# Designing an antibody against a HARE-type helix-turn-helix protein

The target is an HTH HARE-type domain-containing protein from Eubacteriales, possibly represented here by just one domain.

Target sequence: MSEFDQFLDIQREIAEATLKIIDKYKGEEAPKKQRTYKLNLVEDILRSAGKPLHISEIIEIAERRFNVTLERDSIVSALVKKVKVGQKFIRTAPNTFSLKKGDGHD

Starting antibody Fv: VH: QVQLVESGGGVVQPGRSLRLSCAASGFTFSEYLMHWVRQAPGKGLEWVAVMSSDGSITDYVDSVKGRFTISRDNSKNTLYLQMNRLRAEDTAVYYCARIIFGLPGAEDEDDDDYKPVWGQGTTVTVSS VL: DIQMTQSPSSLSASVGDRVTITCRASQGISDDLGWYQQKPGKAPKRLIYAASSLASGVPSRFSGSGSGTEFTLTISSVQPEDFVTYYCLQLYSNPLTFGGGTKVEIK

The target's site includes a helical stretch from Tyr37 to Ala49, the following loop with Gly50, Lys51 and Leu53, and a second helical patch at Arg64, Arg65 and Phe66. Numbering is sequential along each chain, and antibody residues are marked heavy-chain or light-chain.

All structures and binding outcomes here are predictions, with no experimental affinity data behind them. Each trial is compared with the parent sequence, the best design up to that point.

## Trial 1

What does heavy-chain Ser52→Pro + Leu103→Lys do? It ranks far worse and yields no confident pose. Heavy-chain Leu103 originally packs against the target's Ala49, Lys51 and Leu53, where lysine would bring one positive charge near another. Proline may also distort CDR-H2, so either edit could be responsible.

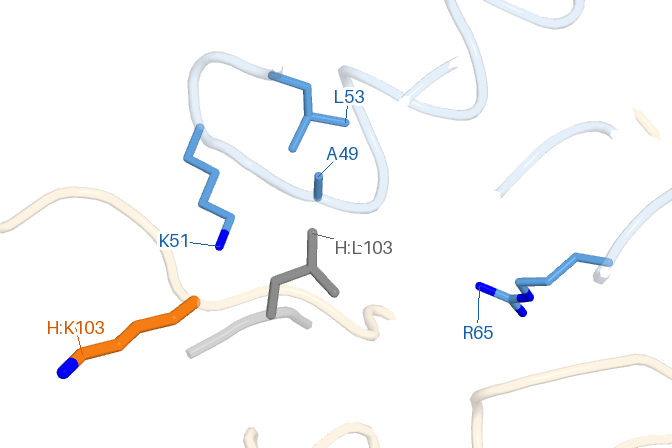
Heavy-chain Leu103→Lys near Ala49, Lys51 and Leu53, with the old side chain gray, the new one orange and target residues blue. The close-ups each come from a single predicted structure, whose polar contacts are dashed; the text follows the consensus of the predictions, so the two can differ.

## Trial 2

How does heavy-chain Glu31→Asp + Phe101→Met + Pro104→Lys fare? Predicted binding is improved, and this becomes the parent sequence. Heavy-chain Asp31 preserves the salt bridge to target Arg47, and heavy-chain Lys104 the backbone hydrogen bond to target Lys51. Heavy-chain Met101 still packs on target Ser48 and Arg65 while adding backbone hydrogen bonds to Ser48. Heavy-chain Leu103 and Ala106 gain contacts with target Ala49 and Gly50, suggesting that the edits together seat CDR-H3 better.

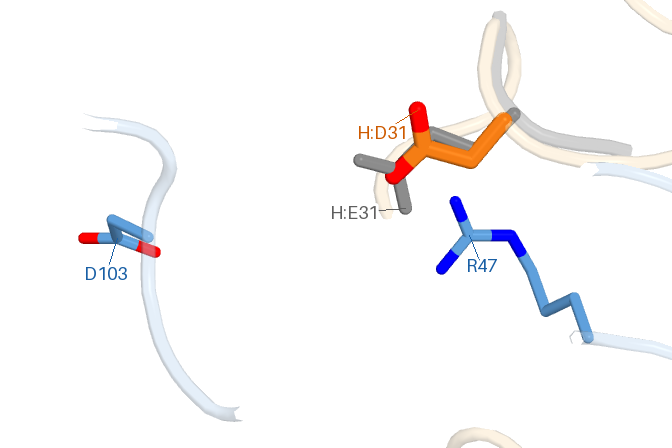
Heavy-chain Glu31→Asp beside target Arg47.

## Trial 3

What follows from heavy-chain Tyr32→Leu + Ser56→Thr? The design ranks worse. Like their predecessors, the leucine rests against target Arg47 and the threonine against target Tyr37, so the contacts leave the decline unexplained.

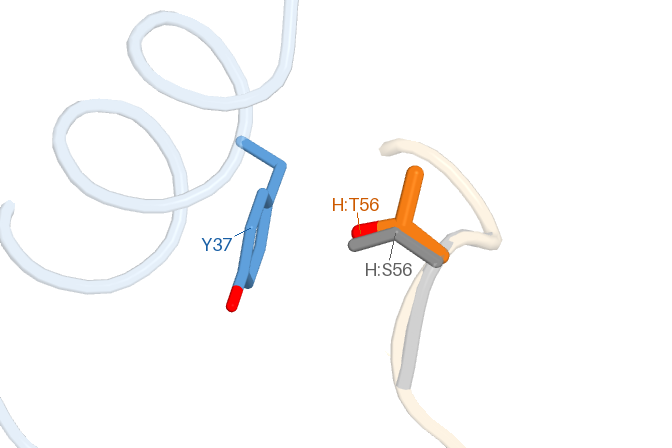
Heavy-chain Ser56→Thr beside target Tyr37.

## Trial 4

What about heavy-chain Asp31→Pro + light-chain Tyr92→Leu? Predicted binding is greatly reduced. Proline retains packing and a backbone hydrogen bond with target Arg47 but cannot form the salt bridge. Leucine keeps tyrosine's contacts with target Arg64. Losing the charge pair may matter, as may losing the aromatic ring.

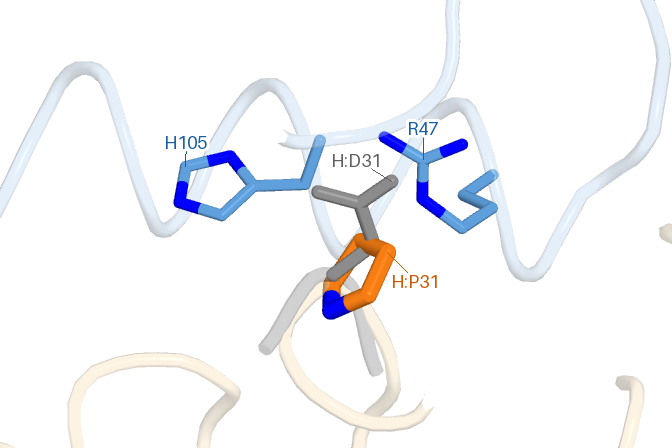
Heavy-chain Asp31→Pro with target Arg47 and His105.

## Trial 5

How does heavy-chain Tyr32→Lys + Met101→Thr + Glu107→Thr compare? It ranks worse. Lysine puts a positive charge beside target Arg47, a likely source of repulsion. Heavy-chain Thr101 hydrogen-bonds to target Arg65 but gives up methionine's packing and its bonds to target Ser48. Heavy-chain position 107 also loses its backbone bond with target Gly50.

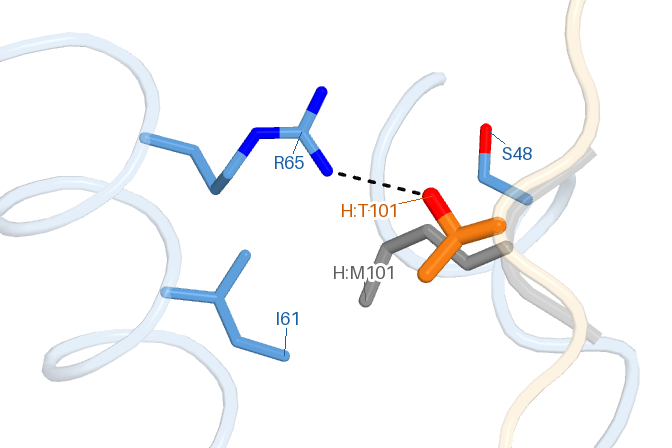
Heavy-chain Met101→Thr among target Ser48, Ile61 and Arg65.

## Trial 6

What happens with heavy-chain Met101→Ser + Ala106→Met? Predicted binding is sharply reduced. Serine keeps a backbone bond with target Ser48 and hydrogen-bonds to target Arg65, but no longer packs on either. Heavy-chain Met106 only grazes target Lys51, whereas alanine sat against target Gly50. As with threonine, a small polar residue at heavy-chain position 101 seems a poor substitute for hydrophobic bulk.

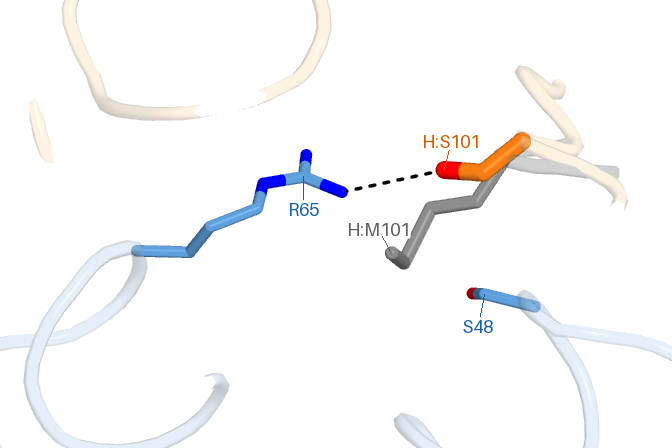
Heavy-chain Met101→Ser near target Ser48 and Arg65, with the old binder laid onto the new pose.

## Trial 7

Where does heavy-chain Tyr32→Trp + light-chain Tyr92→Asp + Ser93→Trp rank? It ranks worse than the parent sequence. The tryptophans maintain packing on target Arg47 and Arg64, and aspartate trades packing on Arg64 for a salt bridge. Meanwhile heavy-chain Ile100 and Gly102 lose contacts with target Ser48, and heavy-chain Met101 shifts its packing from target Arg65 toward Ile45, Ala49 and Ile61. That rearrangement may outweigh the new charge pair.

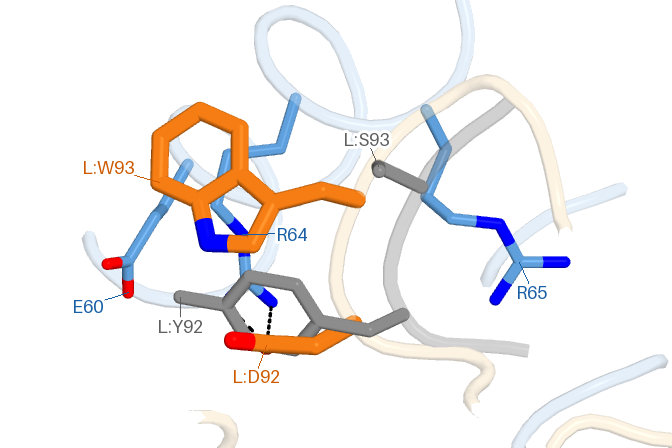
Light-chain Tyr92→Asp + Ser93→Trp near target Glu60, Arg64 and Arg65.

## Trial 8

What is the effect of heavy-chain Ala106→Ser + light-chain Tyr92→Asp? The pair ranks far worse. Aspartate again forms a salt bridge with target Arg64, this time retaining the packing. Serine loses alanine's fit against target Gly50, and heavy-chain Gly102 and Leu103 lose backbone bonds with target Ser48 and Ala49. A loosened CDR-H3 is a plausible cause.

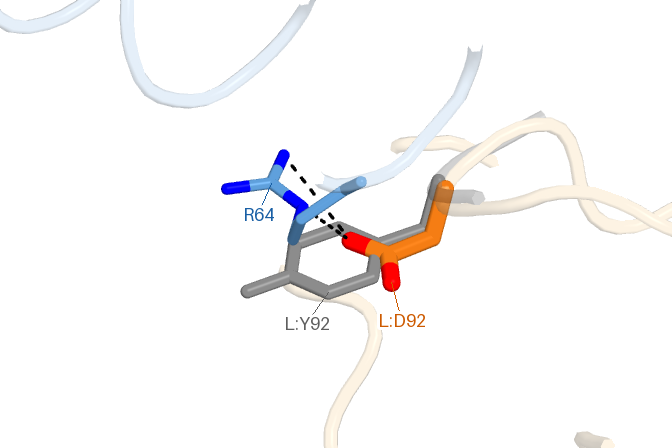
Light-chain Tyr92→Asp beside target Arg64, with the old binder laid onto the new pose.

## Trial 9

What comes of heavy-chain Leu33→Ala + light-chain Leu91→Ala? Predicted binding is much reduced. Heavy-chain Leu33 packs on target Asp44 and Phe66, while alanine scarcely reaches Asp44, probably leaving a gap. Light-chain Ala91 gains a backbone hydrogen bond to target Arg65, but heavy-chain Met101 loses some of its hold on target Ser48.

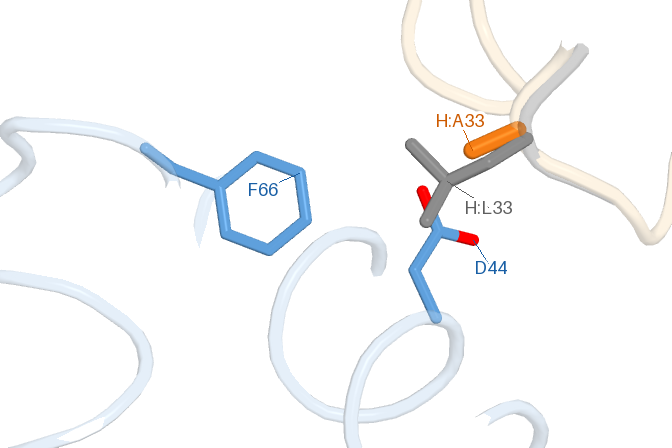
Heavy-chain Leu33→Ala near target Asp44 and Phe66.

## Trial 10

How does heavy-chain Ile100→Glu + Met101→Phe + light-chain Leu91→Arg perform? It ranks worse. Phenylalanine packs broadly, reaching target Ile45, Ile61 and Phe66, and arginine makes a backbone hydrogen bond to target Arg65. However, glutamate loses isoleucine's packing on target Ser48, and heavy-chain Gly102 and Leu103 lose their backbone bonds with target Ser48 and Ala49. Wider contact at one position apparently fails to compensate.

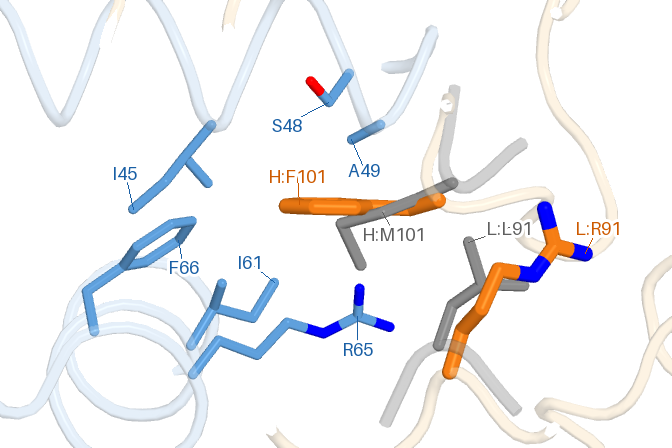
Heavy-chain Met101→Phe + light-chain Leu91→Arg with target Ile45, Ser48, Ile61, Arg65 and Phe66.

## Trial 11

What does heavy-chain Leu33→Ile + Ser52→Asn do? Predicted binding is improved, and both edits enter the parent sequence. Isoleucine preserves packing on target Asp44 and Phe66. Asparagine hydrogen-bonds to Asp44, which the shorter serine hardly reached, and heavy-chain Ser53 gains a hydrogen bond to target Asn40. This richer polar network may explain the gain, though neither edit is tested alone.

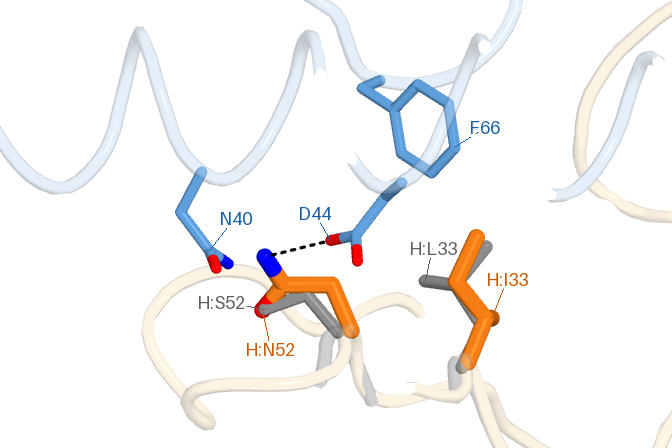
Heavy-chain Leu33→Ile + Ser52→Asn near target Asn40, Asp44 and Phe66, with the old binder laid onto the new pose.

## Trial 12

What about heavy-chain Ile33→Lys + Ile57→Trp? The design ranks far worse, and its placement on the target becomes uncertain. In the parent sequence, both isoleucines touch target Phe66, and heavy-chain Ile57 also covers target Tyr37 and Leu41. Burying a charge or a bulky ring here could disrupt that fit.

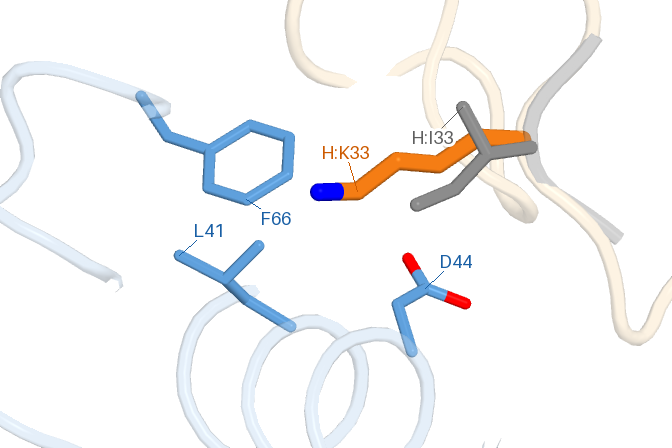
Heavy-chain Ile33→Lys near target Leu41, Asp44 and Phe66, with the variant laid onto the earlier design's pose.

## Trial 13

How does heavy-chain Thr58→Ser + Pro116→Asn fare? It ranks better and becomes the parent sequence. Neither position consistently touches the target before or after, and heavy-chain Thr28 loses packing on target His105. The contacts do not explain the gain, which might reflect a change in loop shape.

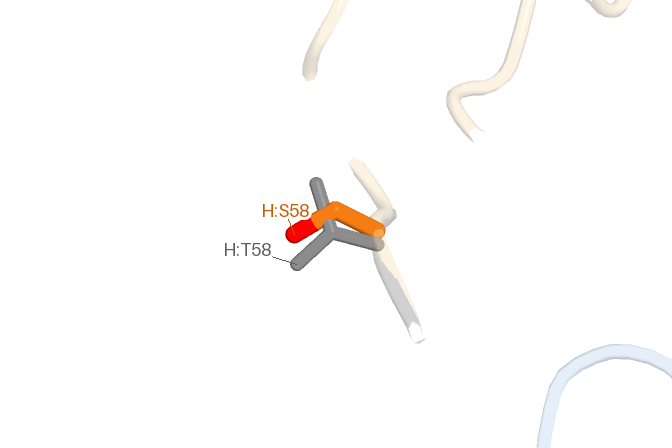
Heavy-chain Thr58→Ser, with the old binder laid onto the new pose and no target residue close enough to draw.

## Trial 14

What follows from heavy-chain Gly105→Trp + light-chain Leu91→Asp? Predicted binding is greatly reduced. Tryptophan adds packing on target Lys51 and Pro52, but heavy-chain Ile100, Leu103 and Ala106 lose theirs on target Ser48, Lys51 and Gly50, respectively. The ring may displace CDR-H3. Aspartate keeps the backbone bond to target Arg65 without gaining a salt bridge.

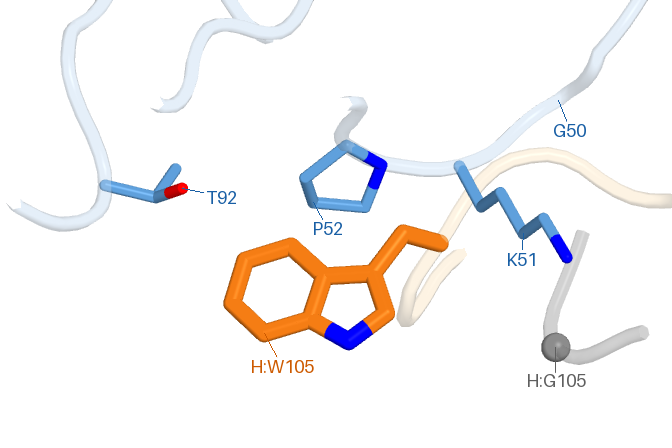
Heavy-chain Gly105→Trp near target Gly50, Lys51 and Pro52, with the old binder laid onto the new pose.

## Trial 15

How does heavy-chain Lys104→Ala + light-chain Tyr92→Asn + Asn94→Asp compare? It ranks far worse. The alanine and new asparagine preserve contacts with target Lys51 and Arg64. Light-chain Asp94 exchanges a hydrogen bond to target Arg65's backbone for a salt bridge, and light-chain Leu91 loses its bond to that arginine. These hydrogen bonds may be worth more than the charge pair.

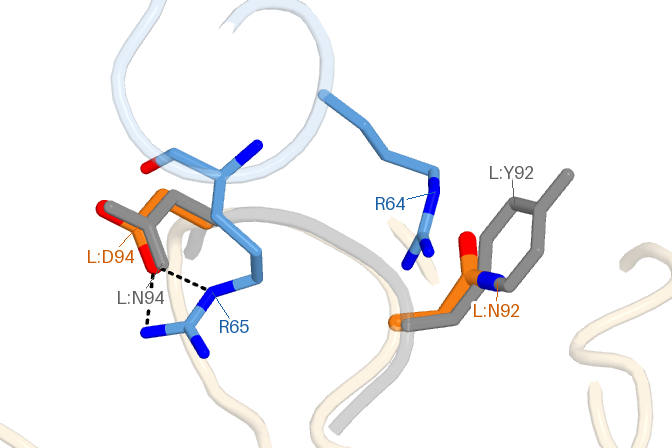
Light-chain Tyr92→Asn + Asn94→Asp beside target Arg64 and Arg65.

## Trial 16

What happens with heavy-chain Ile57→Tyr + Leu103→Ile? Predicted binding is sharply reduced. Tyrosine keeps packing on target Phe66 but loses Tyr37 and Leu41, suggesting that a ring fits this patch poorly. Heavy-chain Ile103 retains leucine's contacts, although heavy-chain Ser53, Met101 and Ala106 each lose an interaction.

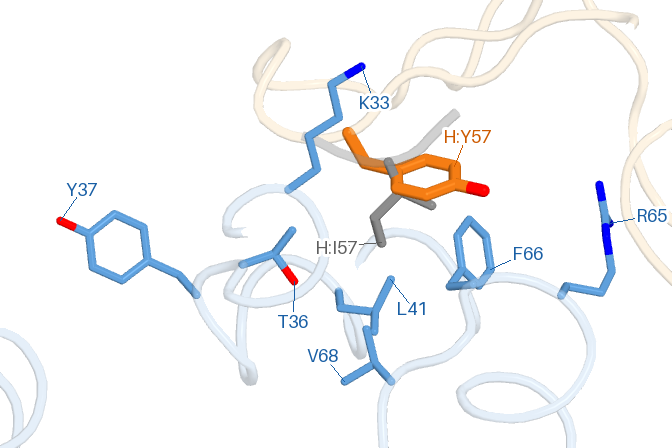
Heavy-chain Ile57→Tyr near target Tyr37, Leu41 and Phe66.

## Trial 17

What is the effect of heavy-chain Gly102→Leu + Glu107→Pro + Asp108→Ser? Predicted binding is essentially unchanged, so the parent sequence stays. Heavy-chain Leu102 gains a backbone-to-backbone bond with target Ser48 as heavy-chain Met101 loses one. Proline gives up glutamate's backbone bond with target Gly50, and heavy-chain position 108 still makes no lasting contact. The changes may roughly cancel.

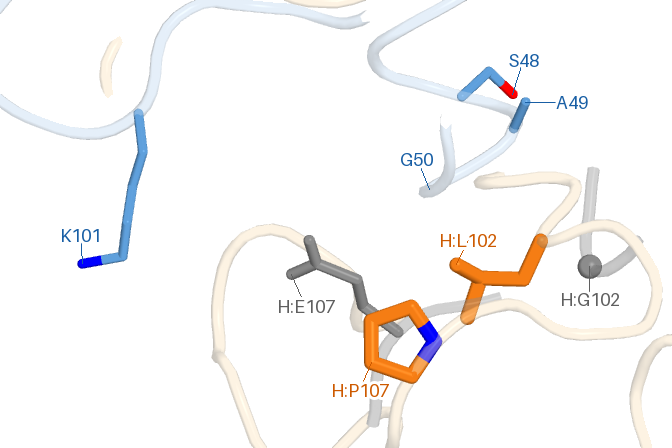
Heavy-chain Gly102→Leu + Glu107→Pro near target Ser48, Ala49 and Gly50.

## The final design and what the target wants

The best design comes from trial 13 and carries heavy-chain Glu31→Asp + Leu33→Ile + Ser52→Asn + Thr58→Ser + Phe101→Met + Pro104→Lys + Pro116→Asn. It ranks far better than the start, with a confidently predicted interface.

Final sequence: VH: QVQLVESGGGVVQPGRSLRLSCAASGFTFSDYIMHWVRQAPGKGLEWVAVMNSDGSISDYVDSVKGRFTISRDNSKNTLYLQMNRLRAEDTAVYYCARIIMGLKGAEDEDDDDYKNVWGQGTTVTVSS VL: DIQMTQSPSSLSASVGDRVTITCRASQGISDDLGWYQQKPGKAPKRLIYAASSLASGVPSRFSGSGSGTEFTLTISSVQPEDFVTYYCLQLYSNPLTFGGGTKVEIK

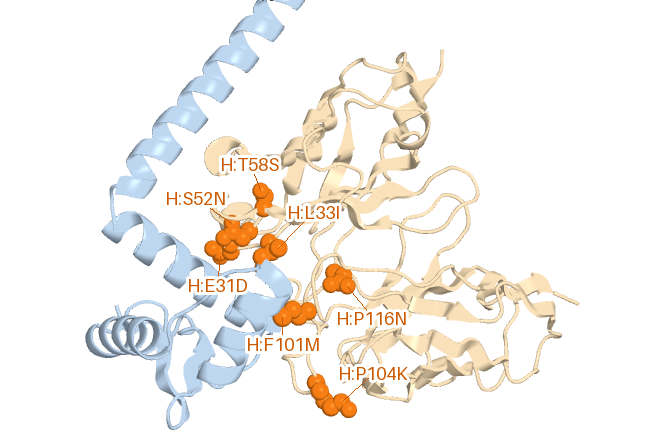
The final complex, with the target pale blue, the binder pale orange and side chains that differ from the start as orange spheres.

Because the edits come in groups, preferences at individual positions are inferences. The predictions favor branched hydrophobic residues at heavy-chain 33 and 57, covering target Phe66, Tyr37 and Leu41. Beside them, compact polar residues at heavy-chain 52 to 54 hydrogen-bond to target Asn40 and Asp44. Heavy-chain Asp31 and Tyr32 suit target Arg47, although the salt bridge comes and goes.

Along target Ser48 to Lys51, the predictions favor a close-fitting CDR-H3 that maintains backbone hydrogen bonds, with hydrophobic heavy-chain Ile100, Met101 and Leu103 and small heavy-chain Gly105 and Ala106. Target Arg64 and Arg65 are best met by light-chain Leu91, Tyr92 and Asn94.

The predictions disfavor lysine at heavy-chain 32, 33 or 103, large rings at heavy-chain 57 or 105, and small polar residues at heavy-chain 101. They also disfavor adding acids to CDR-L3 merely because the target offers arginines: every such design ranks worse, even when a salt bridge forms.